Substitutions in a minibinder against a CENP-V/GFA domain-containing protein

Target, from sordariomyceta (possibly a single domain of the protein): MTQSSCLCGANVITYSGVPELKFKCHCANEGKLTGAAPFSLNFITSTDTLQVVKGELKTWGFVVDSGNFMTNHCCGQCGSLLYRTSSGFPGKMAVKIGCVDDEDLLRTFVPEVEIFTRNRPSWVPAVEGAVQNWTDFGTGEGPKEAVEAK

Starting minibinder, 92 residues: HNNGLTKEEQDVVEAVEFKRLIAQLKQAIKDLRAAIRAGKASKAELQRMLARVKELFFMLFSMEYLTEAEQAELAEERRQKEEVIEELKRAQ

Predicted complex (target, then binder):
């Protein structure tokens, strides 16, 4: 059983799902959502066992470039973003690793996939052994000239 | 969204995308299994190959409107993915 919580402690969630896919996103929207530009760190897991065991999460969302509706699940007091859901990934959530309370999961976390690498800052090296995607999942490394100019 | 595609046109596009992605998933599992058994790939290369299998499965699992036949085909590849993960653990 895994726990995530917000900074102020007003919200606590639990879930039994394992990380199905661990990914690093260089998405511009993630930077604004987290305040951490160059990237966000996430894993995909099932919502089947998700429980809010303390407090009540604030939700808000918008339609993203893919046409999917993304929903942000946040603490209404401190603003911590615990997880996101998408109409494109029904029954799944992207957990923000920074709110996870499992020290072993945090210490051993290594991204398996990077997405939106076109936005990766030059000082941030590619994760060795990770699949590299120029934009969304499955898009591949991108044009050779654009990659070399970075 | 109002993109002008009929339901029938959307069904054709989704069926083509499923066929493409499921073929890639099958090939990715086959390649990973062969690399494990050959014993020559680096740890990082095996991890990248596994990450590709997981990514393809996630993309397929996230598709809407899969037919019963497509769901059954994906379920079989889920089983194959789980088997190759166990094979990788034993090889390491």
């Amino acid at each position: 059983m895994t726990q995530s919580s917000c900074l102020c402690g007003a919200n606590v969630i639990t879930y039994s799902g394992v990380p199905e896919l661990k990914f690093k996103c260089h998405c511009a929207n993630e930077g604004k959502l987290t305040g951490a530009a160059p990237f966000s760190l996430n894993f995909i897991t099932s919502t089947d066992t998700l429980q809010v065991v303390k407090g009540e999460l604030k939700t808000w969302g918008f339609v993203v470039d893919s046409g999917n509706f993304m929903t942000n699940h946040c603490c209404g007091q401190c603003g911590s973003l615990l997880y996101r859901t998408s109409s494109g990934f029904p029954g799944k959530m992207a957990v923000k690793i920074g709110c996870v309370d499992d020290e072993d999961l945090l210490r051993t976390f290594v991204p398996e996939v990077e997405i939106f690498t076109r936005n990766r800052p030059s000082w941030v090296p590619a994760v060795e052994g990770a699949v590299q995607n120029w934009t969304d999942f499955g898009t591949g490394e991108g044009p050779k000239e654009a990659v070399e100019a970075k | 969204h109002n993109n002008g595609l009929t339901k029938e046109e959307q069904d054709v596009v989704e069926a083509v995308e499923f066929k493409r992605l499921i073929a890639q998933l099958k090939q990715a599992i086959k390649d990973l299994r062969a690399a494990i058994r050959a014993g020559k790939a680096s740890k990082a290369e095996l991890q990248r190959m596994l990450a590709r299998v997981k990514e393809l499965f996630f993309m397929l699992f996230s598709m809407e409107y899969l037919t019963e036949a497509e769901q059954a085909e994906l379920a079989e590849e889920r089983r194959q993915k789980e088997e190759v993960i166990e094979e990788l653990k034993r090889a390491q």

The site combines target strands and loops, with hydrophobic L21, I44, F89, V113 and F137 alongside charged E20, K92 and E112 and polar N133. The binder meets it mainly through helix 2. All structures and outcomes here are model predictions, not experimental results. Each mutant is built on and compared with the current lead, initially the starting design. Substitutions are always in the binder, and target residues are labelled as such.

1. The L32F+E64K mutant is predicted to bind far less tightly than the current lead. L32 in helix 1 has no lasting target contact, and loop residue E64 only grazes target S87. The mutant cannot be placed reliably, and these sparse contacts do not explain why.

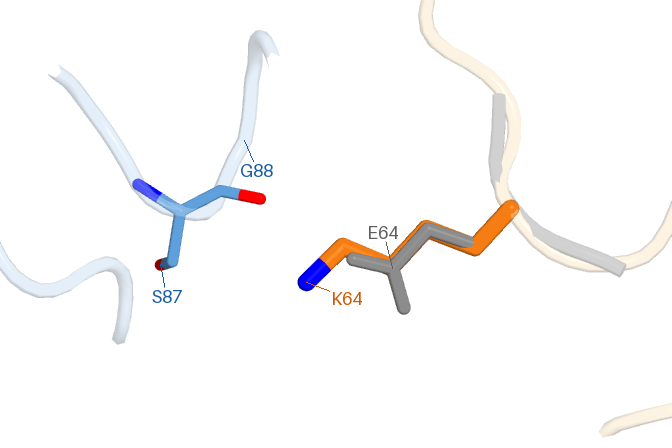
E64K overlaid on the earlier pose near target S87 and G88, with the old side chain gray, the new one orange and target residues blue. In every panel, a dashed line is a polar contact in that particular model; some don't hold up in repeat predictions, and the text doesn't count them.

2. E55Y+F61Q is expected to strongly disfavor complex formation. In helix 2, E55 rests against target V113 and F137 and hydrogen-bonds to target N133 and the G138 backbone, while F61 leans on target K92. No dependable complex emerges. Losing the glutamate's hydrogen bonds is a plausible cause, though the two substitutions cannot be separated.

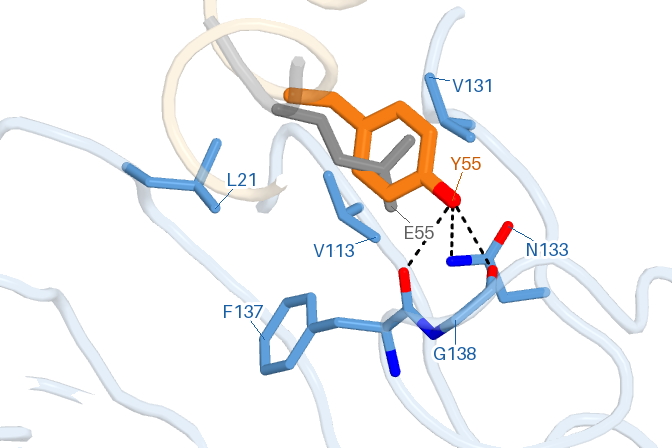
E55Y among target L21, V113, V131, N133, F137 and G138.

3. R48T+F58S underperforms the current lead by a wide predicted margin. In helix 2, R48 makes a backbone-to-backbone hydrogen bond with target G129, and F58 nestles among target L21, I44, F89 and F137. The mutant's placement is uncertain. Serine is probably too small and polar for that hydrophobic patch, although threonine, a poor helix former, may contribute.

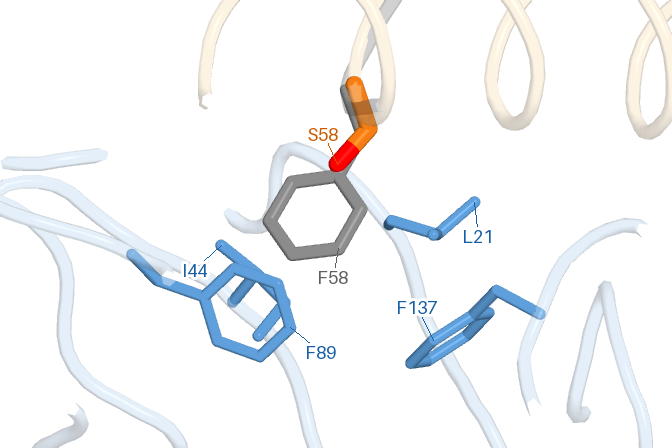
F58S overlaid on the earlier pose, with target L21, I44, F89 and F137.

4. The R52F+E64Q mutant is modelled as binding much more weakly than the current lead. R52 in helix 2 only brushes target V131 and G138, and E64 is similarly peripheral. There is no trustworthy pose, and such light contacts leave the size of the loss unexplained.

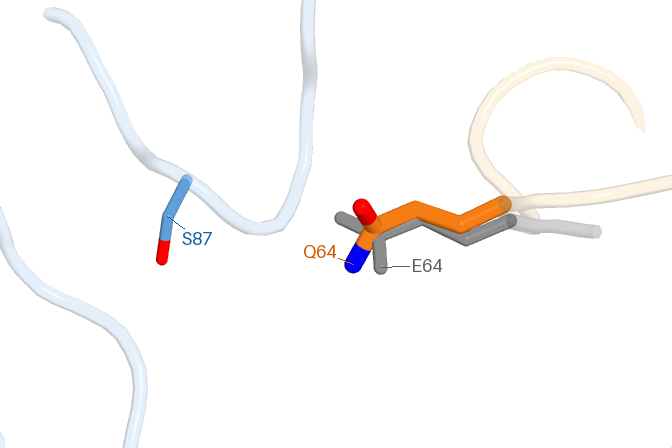
E64Q overlaid on the earlier pose beside target S87.

5. A51Y+E64S is predicted to heavily disfavor complex formation. A51 in helix 2 sits against target E112, where a tyrosine ring may not fit, though no reliable structure confirms a clash. This mutant also removes E64, as do the first and fourth, so losing that loop glutamate could be a shared cost.

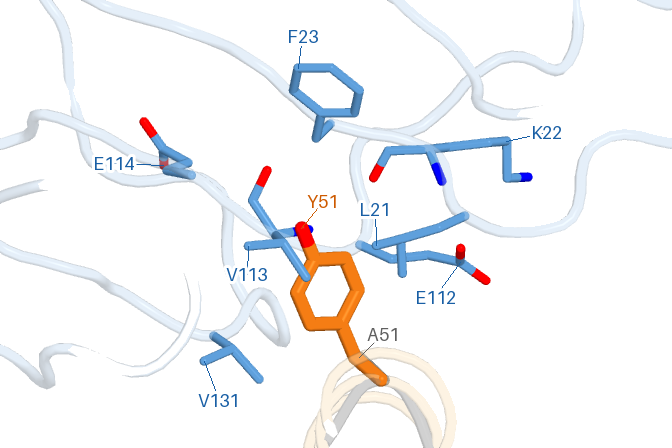
A51Y overlaid on the earlier pose, with target residues including L21, E112, V113 and V131.

6. S62Q roughly matches the current lead in predicted binding. S62 in helix 2 touches target F89. Glutamine keeps that contact and reaches target G88, while binder F61 also picks up target F89. The position apparently has room for a longer polar side chain without profiting from it, and S62 stays.

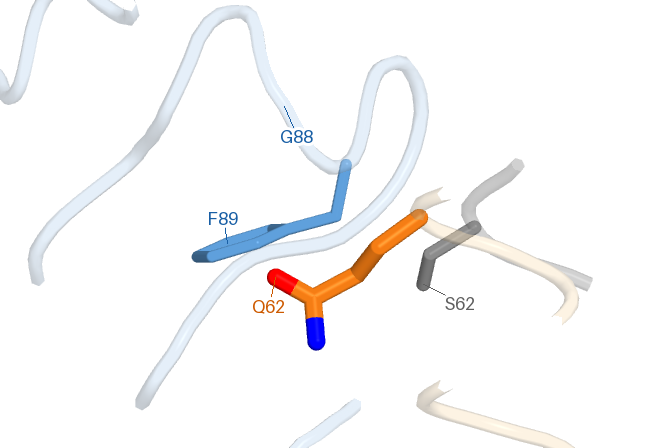
S62Q beside target G88 and F89.

7. The M59K+S62T mutant is expected to bind less tightly than the current lead. M59 in helix 2 lies against target F137 and G138, and the mutant has no convincing pose. Lysine may put a charge where a nonpolar surface fits better, or branched threonine may suit the helix less well than serine or glutamine.

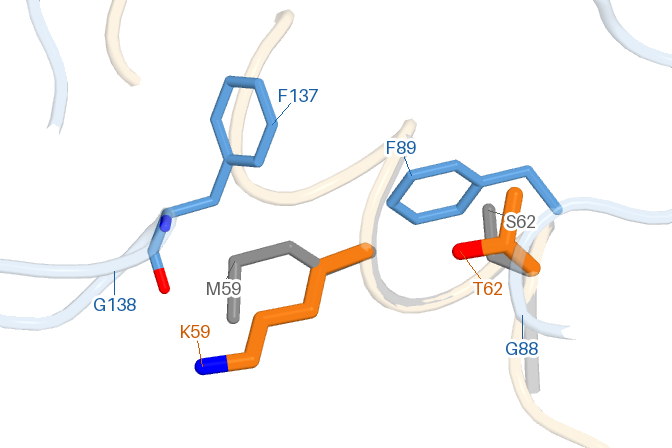
M59K+S62T overlaid on the earlier pose, with target G88, F89, F137 and G138.

8. E55W+F61D disfavors complex formation in the prediction. W55 covers target V113, V131, F137 and T139 and hydrogen-bonds to the F137 backbone, but the bonds to target N133 and G138 disappear. D61 forms a salt bridge with target K92, which binder F58 now also touches, yet the aspartate lies close to negatively charged target E20. Repulsion, the lost hydrogen bonds or both probably outweigh the new contacts.

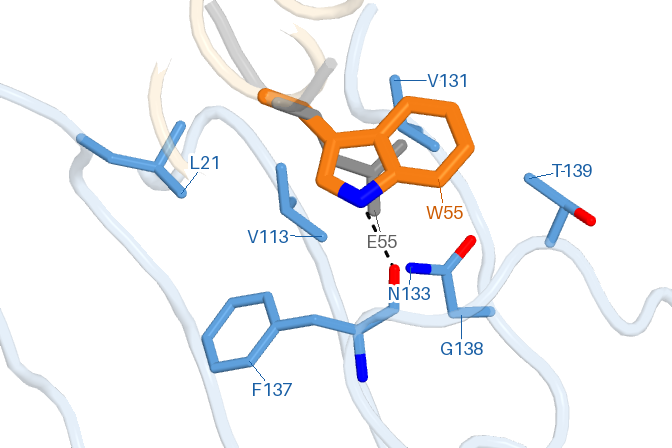
E55W among target residues including V113, V131, N133, F137, G138 and T139.

9. H1S+F58I falls behind the current lead in computed binding. At the N-terminus, H1 touches target G67 and hydrogen-bonds to its backbone, whereas S1 holds no consistent contact. The binder also sits differently: I58 meets target V113, V131 and F137, leaving target L21, I44 and F89. Isoleucine may fill the original patch less well than a broad ring.

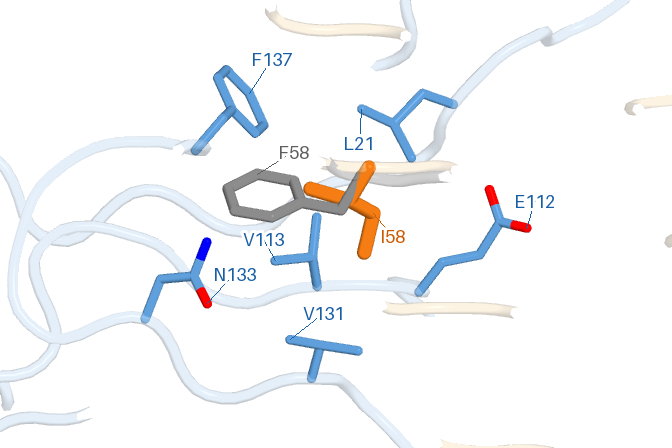
F58I with the old binder overlaid on the new pose, near target residues including V113, V131 and F137.

10. The K54N+S62H mutant is predicted to bind far more weakly than the current lead. K54 in helix 2 forms a salt bridge with target E112, which short, neutral asparagine cannot reproduce. That is a likely cost, but no reliable complex is available, and histidine beside target F89 may share the blame.

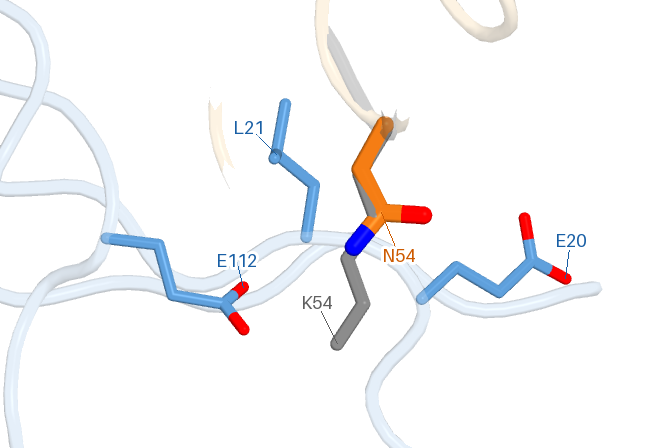
K54N overlaid on the earlier pose, with target E20, L21 and E112.

11. H1G+F57V is expected to favor complex formation and becomes the current lead. G1 gives up the hydrogen bond to target G67 and merely skims target S66. Position 57 in helix 2 has no persistent target contact before or after, and binder S62 loses its contact with target F89. The contacts do not explain the gain, and neither substitution can be credited alone.

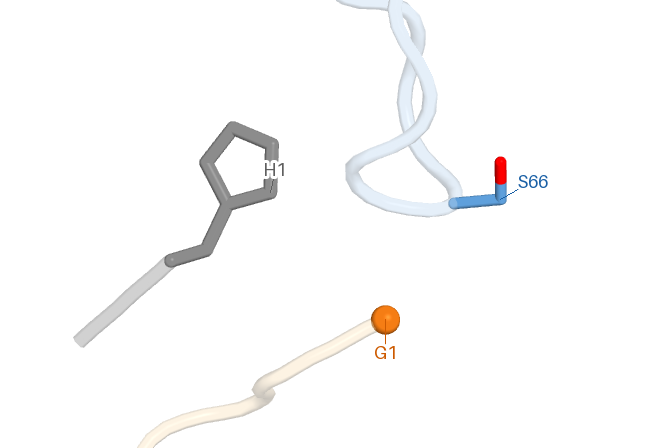
H1G near target S66, with the old binder overlaid on the new pose.

12. D11K outperforms the current lead in predicted binding and is carried forward. Neither side chain at this helix 1 position steadily touches the target. The charge reversal might help through long-range electrostatics or the binder's own fold, but that is conjecture.

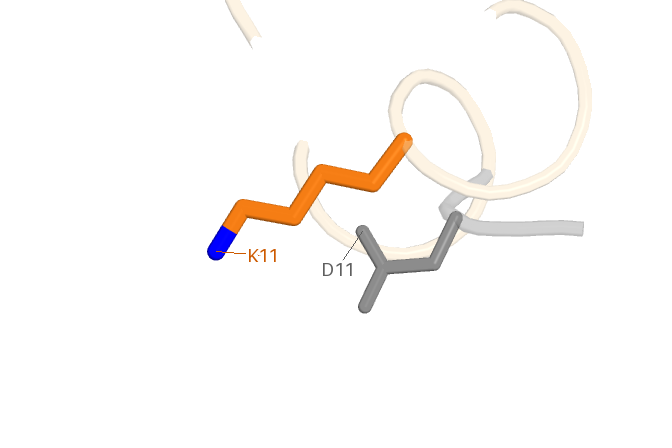
D11K with the old binder overlaid on the new pose and no target residue close enough to draw.

13. The F58I mutant is modelled as binding far less tightly than the current lead. This time the substitution stands alone, removing the ring that contacts target L21, I44, F89 and F137, and the binder finds no well-defined position. Hydrophobicity alone seems insufficient here, with phenylalanine's size and flat shape probably mattering too.

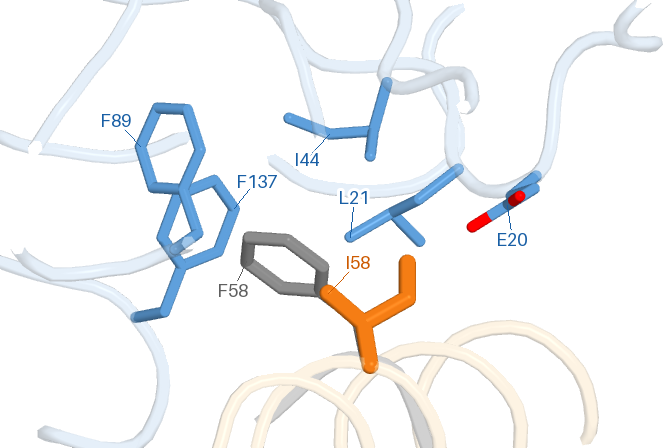
F58I overlaid on the earlier pose, with target E20, L21, I44, F89 and F137.

14. A44H+K54L is computed to strongly disfavor complex formation. A44 in helix 2 rests on target E128, while K54 lies against target E112 and pairs with its charge. The mutant's pose is unresolved. Leucine cannot keep the salt bridge, and histidine may crowd the space that alanine occupies.

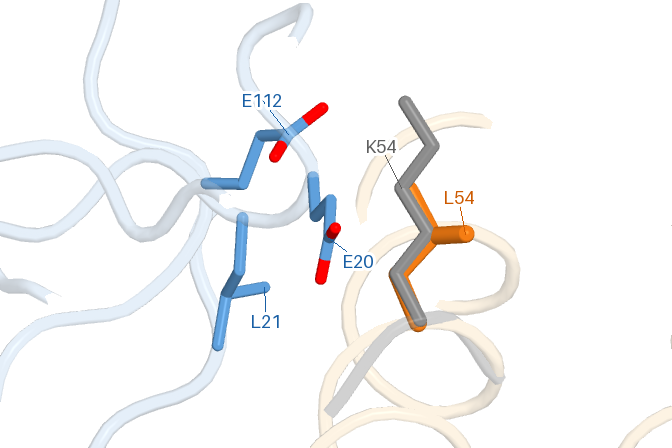
K54L overlaid on the earlier pose, with target E20, L21 and E112.

15. K54Y+M59I trails the current lead by a large predicted margin. Tyrosine removes the charge facing target E112, and isoleucine replaces the flexible methionine against target F137 and G138. Again, no credible pose results. Every mutant lacking K54 fares much worse, which suggests the salt bridge matters, although each carries a second substitution.

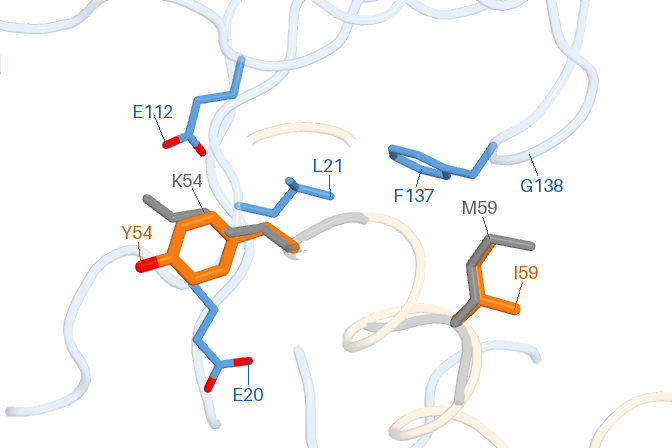
K54Y+M59I overlaid on the earlier pose, with target E20, L21, E112, F137 and G138.

16. The G1N+F61T mutant is predicted to bind more tightly than the current lead and replaces it. Position 1 stays marginal, with glycine grazing target N68 and asparagine grazing target G67 and N68. Where F61 simply leans on target K92, T61 hydrogen-bonds to target E20 and K92. Binder F58 also gains contact with both, including a hydrogen bond from its backbone to target K92. A small, neutral hydroxyl side chain can donate and accept hydrogen bonds, so it plausibly suits this mixed-charge pair better than aspartate, though its effect is not isolated.

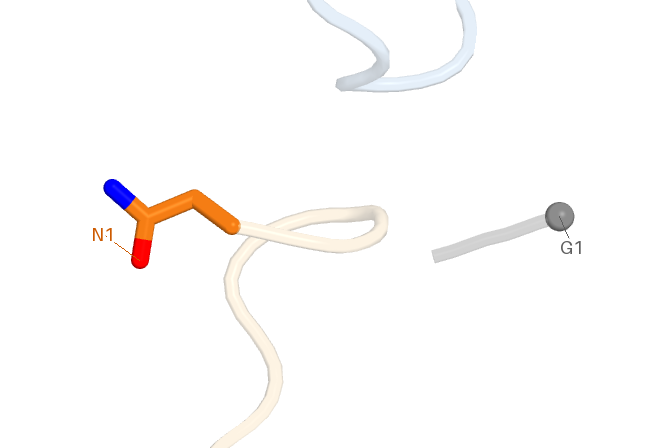
G1N with the old binder overlaid on the new pose and no target residue within drawing range.

The best design overall is mutant 16, which carries H1N+D11K+F57V+F61T relative to the start. It is predicted to bind far better than the starting design, with a confidently modelled interface.

Final sequence: NNNGLTKEEQKVVEAVEFKRLIAQLKQAIKDLRAAIRAGKASKAELQRMLARVKELVFMLTSMEYLTEAEQAELAEERRQKEEVIEELKRAQ

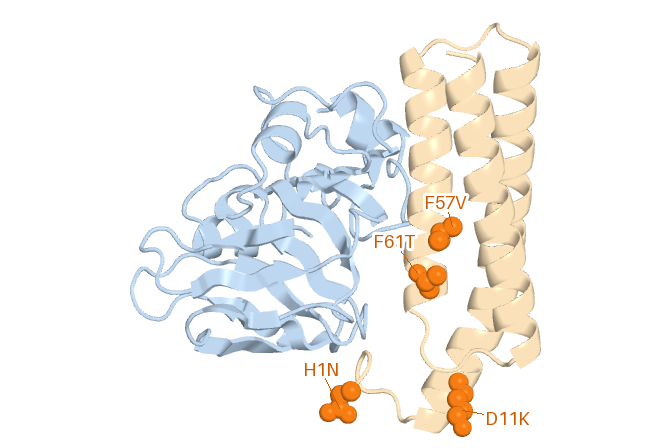
The whole final complex, with the target pale blue, the binder pale orange and side chains that differ from the start as orange spheres.

For this target, the predictions favor a helix that sets an aromatic F58 into the patch formed by target L21, I44, F89 and F137. That is the most directly supported preference. Paired substitutions also point to a positive K54 opposite target E112, an E55 hydrogen-bonding to target N133 and G138, a flexible nonpolar M59 against target F137, and a small polar T61 bridging target E20 and K92.

Small A44 and A51, the R48 backbone bond to target G129, and E64 against target P90 round out the final interface, together with S62, which touches target F89 and hydrogen-bonds to target K92. Away from the contacts, the predictions favor lysine over aspartate at binder position 11. They argue against shrinking F58 and, less directly, against removing the charge at 54 or 64, putting bulky rings at 51 or 55, or placing an acid at 61 next to target E20.